Designing a minibinder against holo-[acyl-carrier-protein] synthase, one change at a time

Target, holo-[acyl-carrier-protein] synthase from Ignavibacteriota (possibly one domain of it): MVEGVGIDIIEVSRIQKSIEDYGELFKDKVFTREEKAYCSEKPFPYQHYAARFAAKEAFSKATGTGWNDTFSWQEVEVINEASGKPYLRLRGLALKNVGRKRVFLSLSHSGDYVAAVVVIEG
Starting binder, 63 residues: MSKVTIEIKDIDAIESLPKKEKRELAELLINVAEMKIEVDKDGTKHLYIYVSDGRIVKFSLKP

Computed backbone of the complex, before any changes:
């Protein structure tokens, strides 16, 4: 049973501005410690922060519940395999919302934009 | 042609698709080979999703 599809497109510069304007308050709200470590070690960290933001937004849309109802940003974590392939690691209420369904994540970066596609399929 | 283009003119309209169409869309989107983003002069964003079997799915998002 297919449960949802979520897609988000976001400007890297928008995320850069949020980080510049709000600093650690923004980063600590949205990203896990592991995600911050990963992104900050990259030559171009803002695109990686933006990709994680977009992935989490796409996940929220795919669930159909949004952030207000069930789970926090910290419960949805983007992990990259050694190959570079991204996937979502879920915990807490985000994990309970998905249950036994499969979660697929695709990310792309082009210029100042990133796109994320999340599919939840049961 | 073996290639089929599916266009959705409002990325937020996915939730209102009939269940059968949403399922078919989801099955395409688990097999993404490549995505490209283009932005029009008016700020409209277009996401082109190239599926592994050669089909293309297009989404648009107004600014």

What does the binder sit on? Mostly on strands of the target, where Val5, Ile7, Ile9, Phe104, Val117 and Val119 offer greasy surface, Ser106, Ser108 and Ser110 add small polar spots, and Tyr113 adds an aromatic ring. Charged residues lie among them: Glu3, Asp8, Glu11 and Glu121 are acidic, while Arg14 and Lys61, on helices, are basic. The enzyme itself attaches the phosphopantetheine arm to acyl carrier protein.

How does the starting binder cover this site? Its first helix brings Ile11 and Ile14 to Ile7 and Val5. Its second helix lays Arg23, Ala26, Leu29 and Ile30 along Val2, Phe104, Val117 and Val119. Its strands supply Met35, Ile37, Val39, Lys45, Leu47 and Phe59.

How are the changes judged? Every structure and every ranking here comes from a structure prediction model; no assay has measured any binding. The template is the best-ranked design so far, and only a change that ranks better is carried into the next round.

1. What do K19L/F59W do to the starting design? Lys19, on the binder's second helix, only grazes the target's Met1, while Phe59, on the fourth strand, packs against Ile7. The pair ranks about level with the template, which stays as it is. Leu19 has no lasting contact, and Trp59 keeps Ile7 and adds Ile9. Both aromatic side chains can cover greasy surface, which may be why the swap at 59 is tolerated.

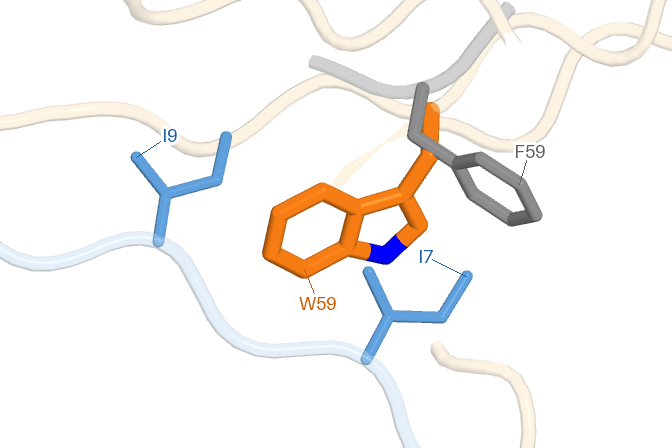
Close-up of F59W, with the old side chain in gray, the new one in orange and the target's Ile7 and Ile9 in blue. The close-ups each come from a single predicted structure, whose polar contacts are dashed; some don't hold up in repeat predictions, and the text doesn't count them.

2. Can a leucine stand in for isoleucine at position 30? Ile30, on the second helix, packs against the target's Phe104 and Val119, and I30L is the only change. The predicted ranking hardly moves, so the template is kept. Leu30 rests on the same two residues, although Arg23 no longer packs on Val2. The two side chains are equally greasy and alike in size, which probably explains the small effect.

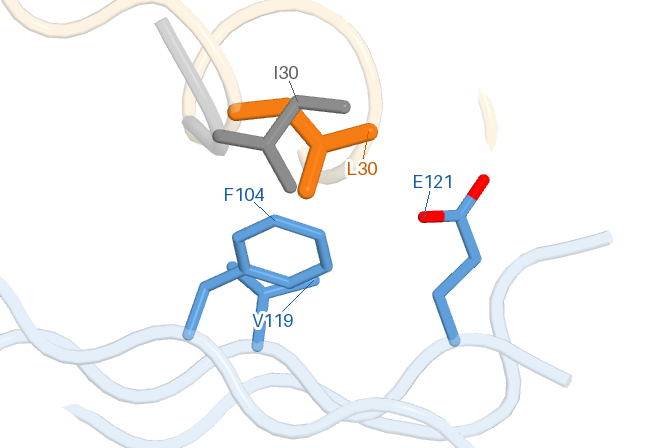
Close-up of I30L beside the target's Phe104, Val119 and Glu121.

3. How does the first helix take I11T/E15K? Ile11 packs against the target's Ile7, and Glu15 lightly touches Lys61 and Gly64. The double change is computed to be neither favorable nor unfavorable, and the template stands. Thr11 still reaches Ile7, while Lys15 keeps only a light touch on Gly64. Further along, Arg23 moves from Val2 to Glu3, and Ala26 loses Val2. Lysine at 15 would share its positive charge with Lys61, a likely reason for that lost touch.

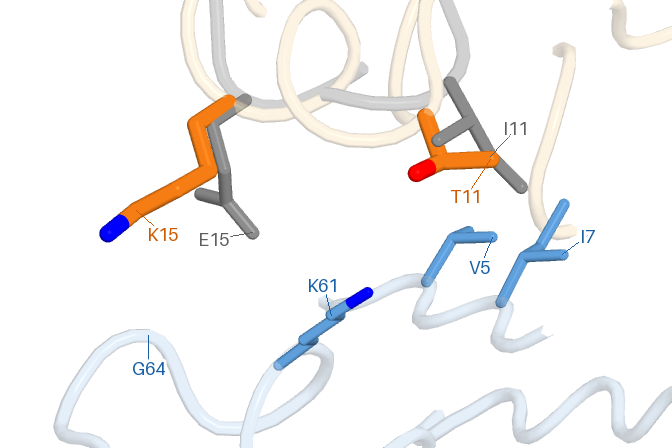
Close-up of I11T and E15K with the target's Val5, Ile7, Lys61 and Gly64.

4. Does the charge at position 19 matter? K19E reverses it, replacing a lysine that only brushes the target's Met1. The design ranks about the same, so nothing is carried forward. Glu19 makes no steady contact with the target. A side chain with so little to touch probably has little say in the modelled interaction, whatever its charge.

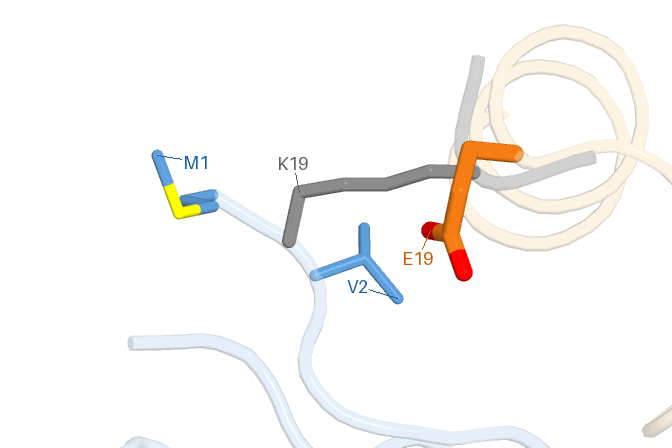
Close-up of K19E near the target's Met1 and Val2.

5. What comes of D12N/E27W, one change on each helix? Asp12 lightly touches the target's Lys61, and Glu27 has no steady partner. Predicted binding is essentially unchanged, and the template remains. Asn12 still grazes Lys61, Trp27 now brushes Glu121, and Arg23 drops its packing on Val2. The large new ring gains only a light touch, which may be why it brings no visible benefit.

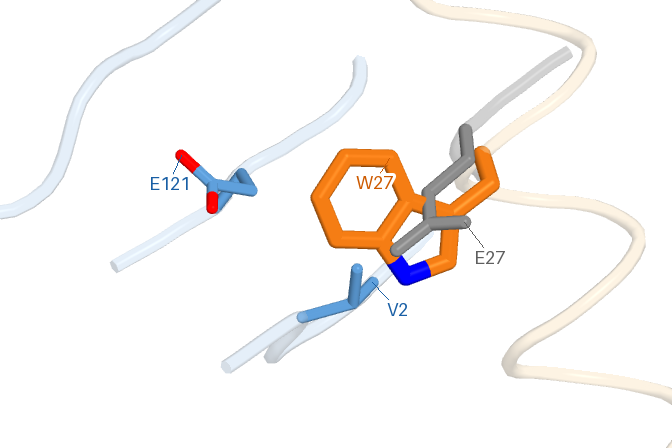
Close-up of E27W with the target's Val2 and Glu121.

6. What if the second helix gets bulkier while the second strand loses a large side chain? The changes are A26L/M35S. Ala26 packs on the target's Val2; Met35 packs on Ser106, Leu107, Ser108 and Val117, and its backbone hydrogen-bonds to Ser108. This pair ranks far worse, and the template is kept. The model finds no placement it trusts, so there are no new contacts to read. Serine is smaller and more polar than methionine, a plausible cause of trouble, but A26L came along and cannot be cleared.

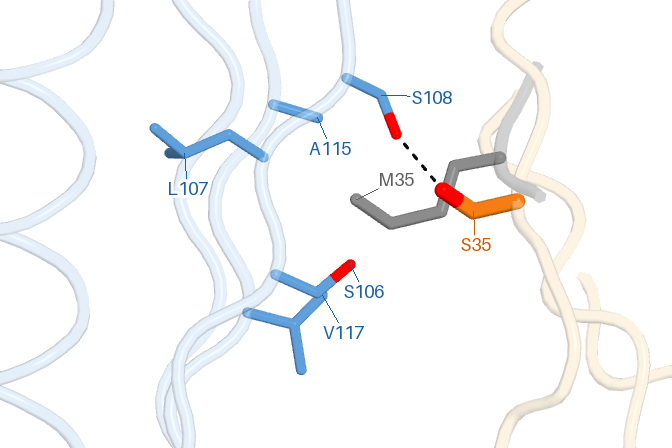
Close-up of M35S with the target's Ser106, Leu107, Ser108, Ala115 and Val117.

7. Can D12W/V39M enlarge the contact at two separate places? Asp12 touches the target's Lys61 lightly, and Val39, on the second strand, packs against Tyr113. The result is a far poorer predicted binder, and the template is unchanged. Once more the pose is too uncertain for contacts to be listed. Tryptophan gives up aspartate's negative charge near Lys61 and is much larger, which may hurt, yet the share owed to V39M is unknown.

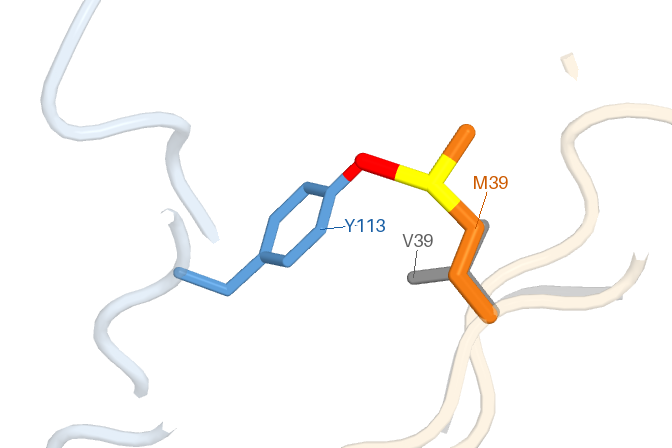
Close-up of V39M at the target's Tyr113.

8. How much side chain does position 35 need? I11V/M35G trims it to nothing and also shortens Ile11, which packs on the target's Ile7. Met35 covers Ser106, Leu107, Ser108 and Val117, besides its backbone hydrogen bond to Ser108. The pair is predicted to diminish binding strongly, so the template stays. No reliable docked arrangement emerges. Glycine has no side chain to cover that surface, the likelier cause, though the two changes were not separated.

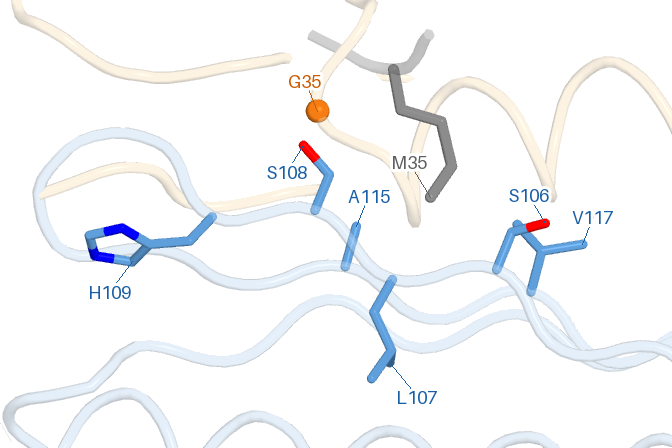
Close-up of M35G, laid onto the earlier design's pose, with the target's Ser106, Leu107, Ser108, His109, Ala115 and Val117.

9. Do two aromatic residues improve the second helix? R23Y/I30F puts them there, replacing an arginine that packs on the target's Val2 and an isoleucine that packs on Phe104 and Val119. The double change ranks worse and is not kept. Tyr23 still packs on Val2, Phe30 adds Glu121 to its two old partners, and Leu29 gains Val119. The contacts grow rather than shrink, so they do not explain the drop, and neither change can be blamed alone.

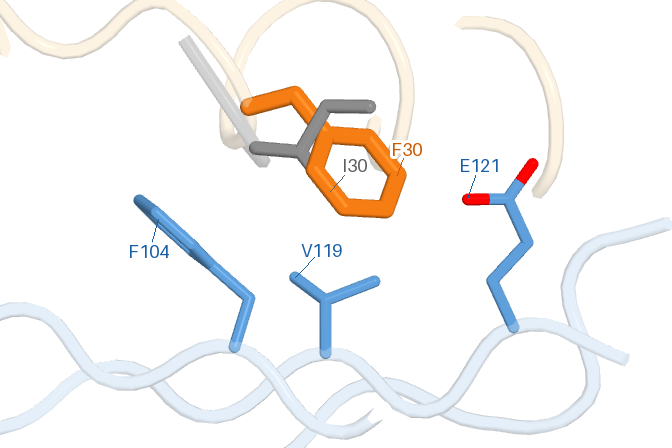
Close-up of I30F with the target's Phe104, Val119 and Glu121.

10. Is leucine as good as isoleucine in the middle of the second strand? Ile37 packs against the target's Ser110, Tyr113, Val114 and Ala115, and I37L is made alone. The modelled interaction gets weaker, and the template holds its place. Leu37 keeps Tyr113 and picks up Ile9, but loses Ser110, Val114 and Ala115. Leucine is just as greasy but branches differently, so shape, not greasiness, is the likely problem.

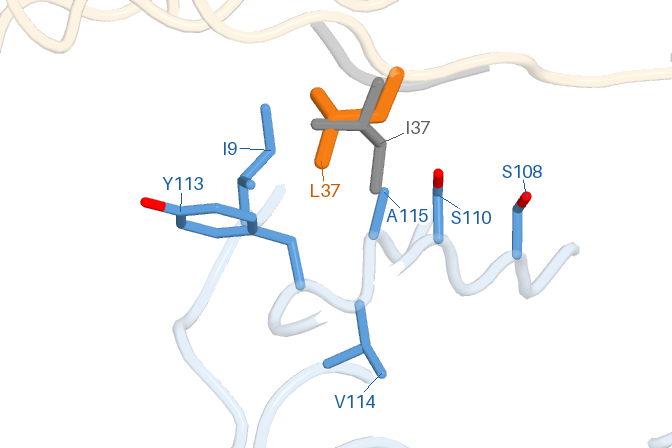
Close-up of I37L with the target's Ile9, Ser108, Ser110, Tyr113, Val114 and Ala115.

11. Will a different greasy side chain serve at position 35? K22I/M35L tries one, together with a change at Lys22, which lightly touches the target's Val2 and Val5. Met35 makes its usual contacts with Ser106, Leu107, Ser108 and Val117. The pair is a poorer predicted binder, so the template remains. Leu35 keeps every one of those contacts and the backbone hydrogen bond, while Ile22 brushes Gly4 and Val5. The contacts give no clear reason, and either change could be responsible.

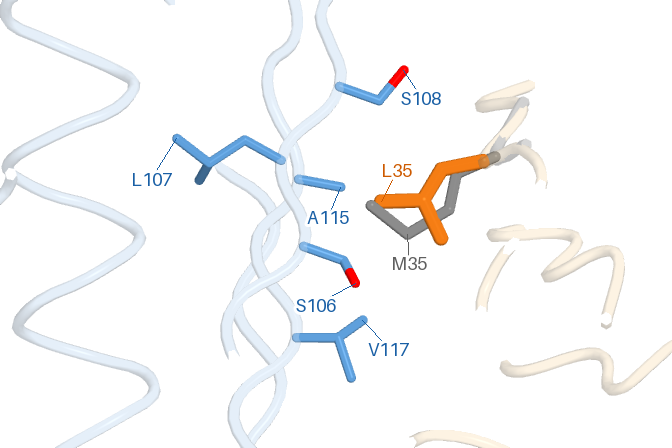
Close-up of M35L with the target's Ser106, Leu107, Ser108, Ala115 and Val117.

12. What do two tyrosines do, one on each helix? In I14Y/E27Y, Ile14 starts out packed on the target's Val5 and Ile7, and Glu27 has no steady contact. The ranking is about even with the template, which is retained. Tyr14 keeps Val5 but loses Ile7; Tyr27 packs on Val2, and Leu29 gains Val5. The new contacts may simply offset the lost one.

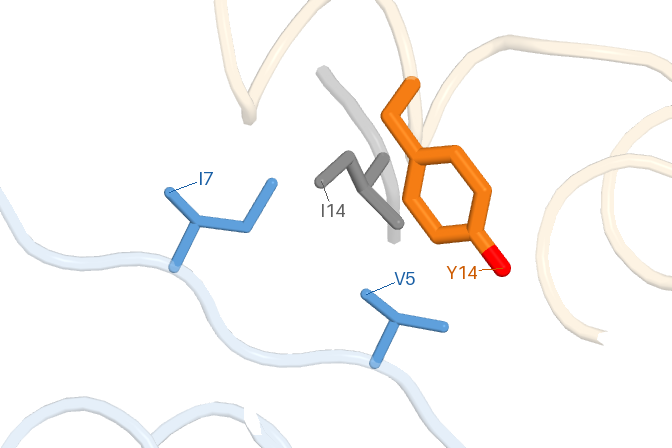
Close-up of I14Y with the target's Val5 and Ile7.

13. What does I30F do on its own? Ile30 packs against the target's Phe104 and Val119, and this time Arg23 is left alone. The design ranks worse, and the template stays. Phe30 keeps both partners and adds Val2 and Glu121. So the phenylalanine is enough by itself to lower the ranking, even with more contacts. Its larger, flat ring may fit less well, but the contacts do not show how.

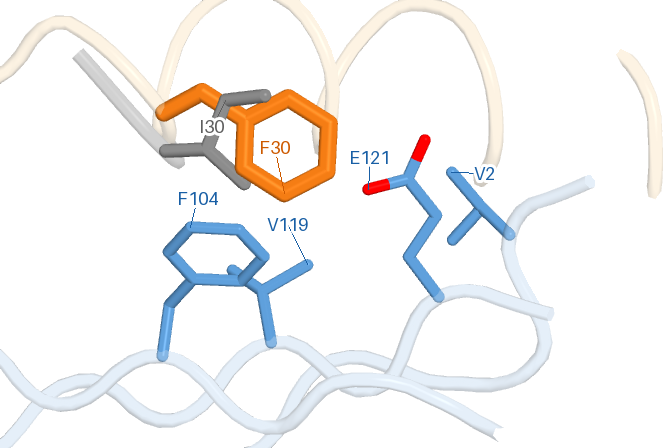
Close-up of I30F with the target's Val2, Phe104, Val119 and Glu121.

14. Can a charge replace a greasy residue near the end of the binder? Leu61, on the fourth strand, only lightly touches the target's Ile9, and L61K is the sole change. It ranks better and becomes the new template. Lys61 of the binder touches Ile9 just as lightly, so that contact does not account for the gain. A positive charge near the target's acidic Asp8 is a reasonable guess.

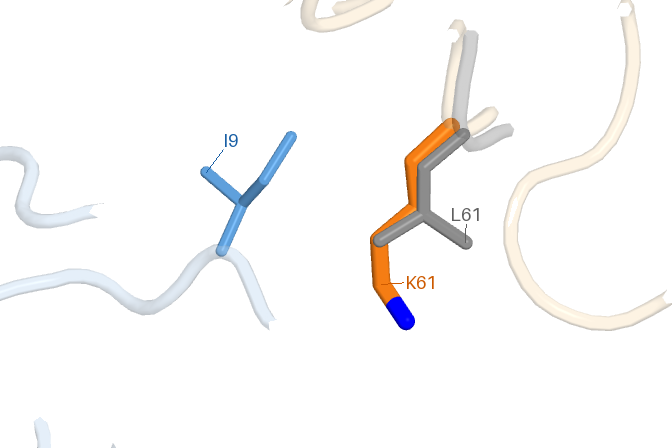
Close-up of L61K at the target's Ile9.

15. With L61K in place, what do E15N/A26V add? Glu15 makes light touches with the target's Val5, Lys61, Ala62 and Gly64, and Ala26 packs on Val2. The pair is predicted to boost binding, and both changes join the template. Asn15 keeps its light touches except the one on Ala62. Val26 packs on Val119 and Glu121, Ile30 gains Glu121, and Leu29 trades Val117 for Val5. Valine's extra bulk over alanine may help cover this surface, but the gain cannot be divided between the two changes.

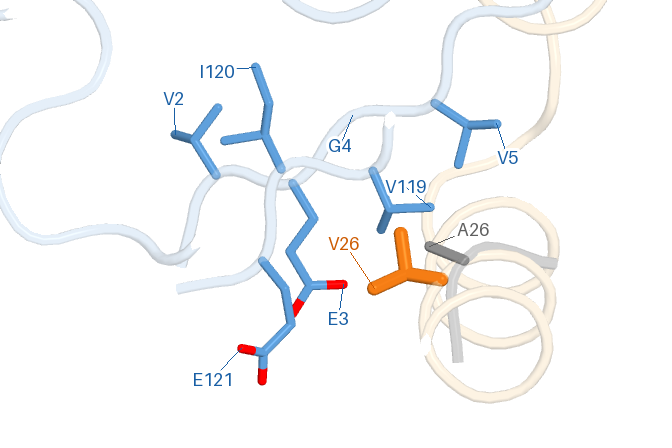
Close-up of A26V with the target's Val2, Glu3, Gly4, Val5, Val119, Ile120 and Glu121.

16. What follows when I30L returns, now with V32I? Ile30 packs on the target's Phe104, Val119 and Glu121, and Val32, in the loop after the second helix, packs on Ser106. The pair is computed to be favorable and enters the template. Leu30 keeps all three partners, while Ile32 only brushes Ser106 and Val117. Leu29 gains Val119, Lys45 gains Glu11 and Leu47 gains Ile9, though Met35 loses Val117. The benefit may come through these neighbors; which change prompts it is not settled.

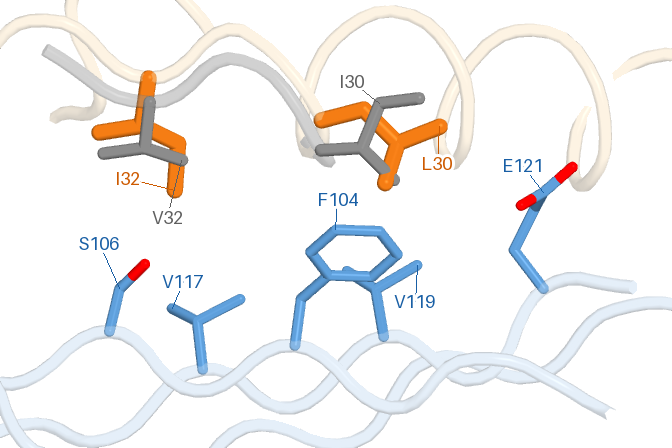
Close-up of I30L and V32I with the target's Phe104, Ser106, Val117, Val119 and Glu121.

17. Can position 23 do without its arginine? In the current template Arg23, on the second helix, forms a salt bridge with the target's Glu3, and R23P removes it. The change ranks far worse, and the template is left alone. Pro23 has no steady contact. Val26 loses Val119, and Leu47 and the binder's Lys61 lose Ile9, while Ile11 gains Ile9 and Met35 gains Val117. Proline has no charge to meet Glu3 and generally suits the inside of a helix poorly, so either may lie behind the drop.

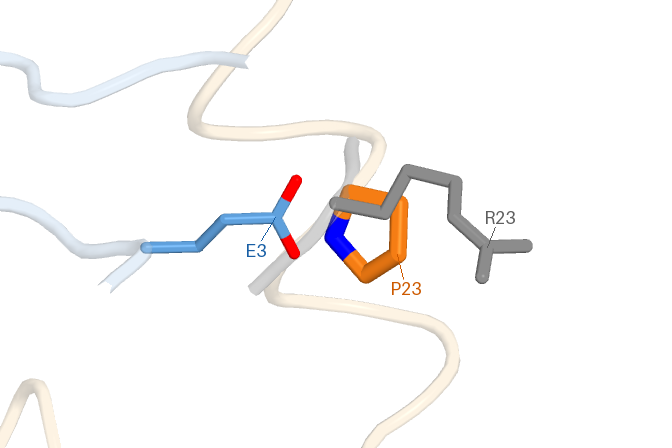
Close-up of R23P at the target's Glu3.

Which design comes out on top? The template from round 16, which carries E15N, A26V, I30L, V32I and L61K, ranks far better than the starting design, and its modelled interface is a confident one.

Best-ranked binder: MSKVTIEIKDIDAINSLPKKEKRELVELLLNIAEMKIEVDKDGTKHLYIYVSDGRIVKFSKKP

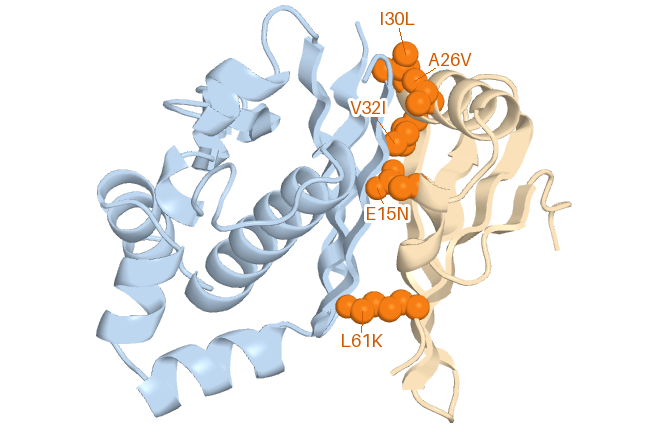
The whole final complex, with the target in pale blue, the binder in pale orange and the side chains that differ from the start as orange spheres.

What does this target want from a binder? The predictions favor greasy side chains of the right shape over the strands. Ile37 is the clearest case, since leucine there ranks worse by itself. Position 30 accepts isoleucine or leucine but not phenylalanine. Met35 looks important: serine, glycine and leucine all rank lower, though always beside a second change. Val26 belongs to a favorable pair, so its own share is unproven.

Where does charge help? The binder's basic residues meet the target's acidic ones: in the final model Arg23 pairs with Glu3, Lys45 with Glu11 and Lys61 with Asp8. L61K alone ranks better, even though the new lysine also sits close to the target's Arg14, and R23P alone ranks far worse. Near the target's Lys61, Asp12 forms a salt bridge and the side chain of Asn15 hydrogen-bonds to the backbone, though neither has been tested alone.

What is best avoided, and where is there freedom? The predictions speak against phenylalanine at 30 and proline at 23, and advise caution about shrinking Met35 or putting tryptophan at 12 together with methionine at 39. Positions 19 and 27 tolerate quite different side chains with little effect, and 14 and 59 accept an aromatic one, although of these only K19E was tried alone. More contact is not always better: phenylalanine at 30 touches more of the target and still ranks lower.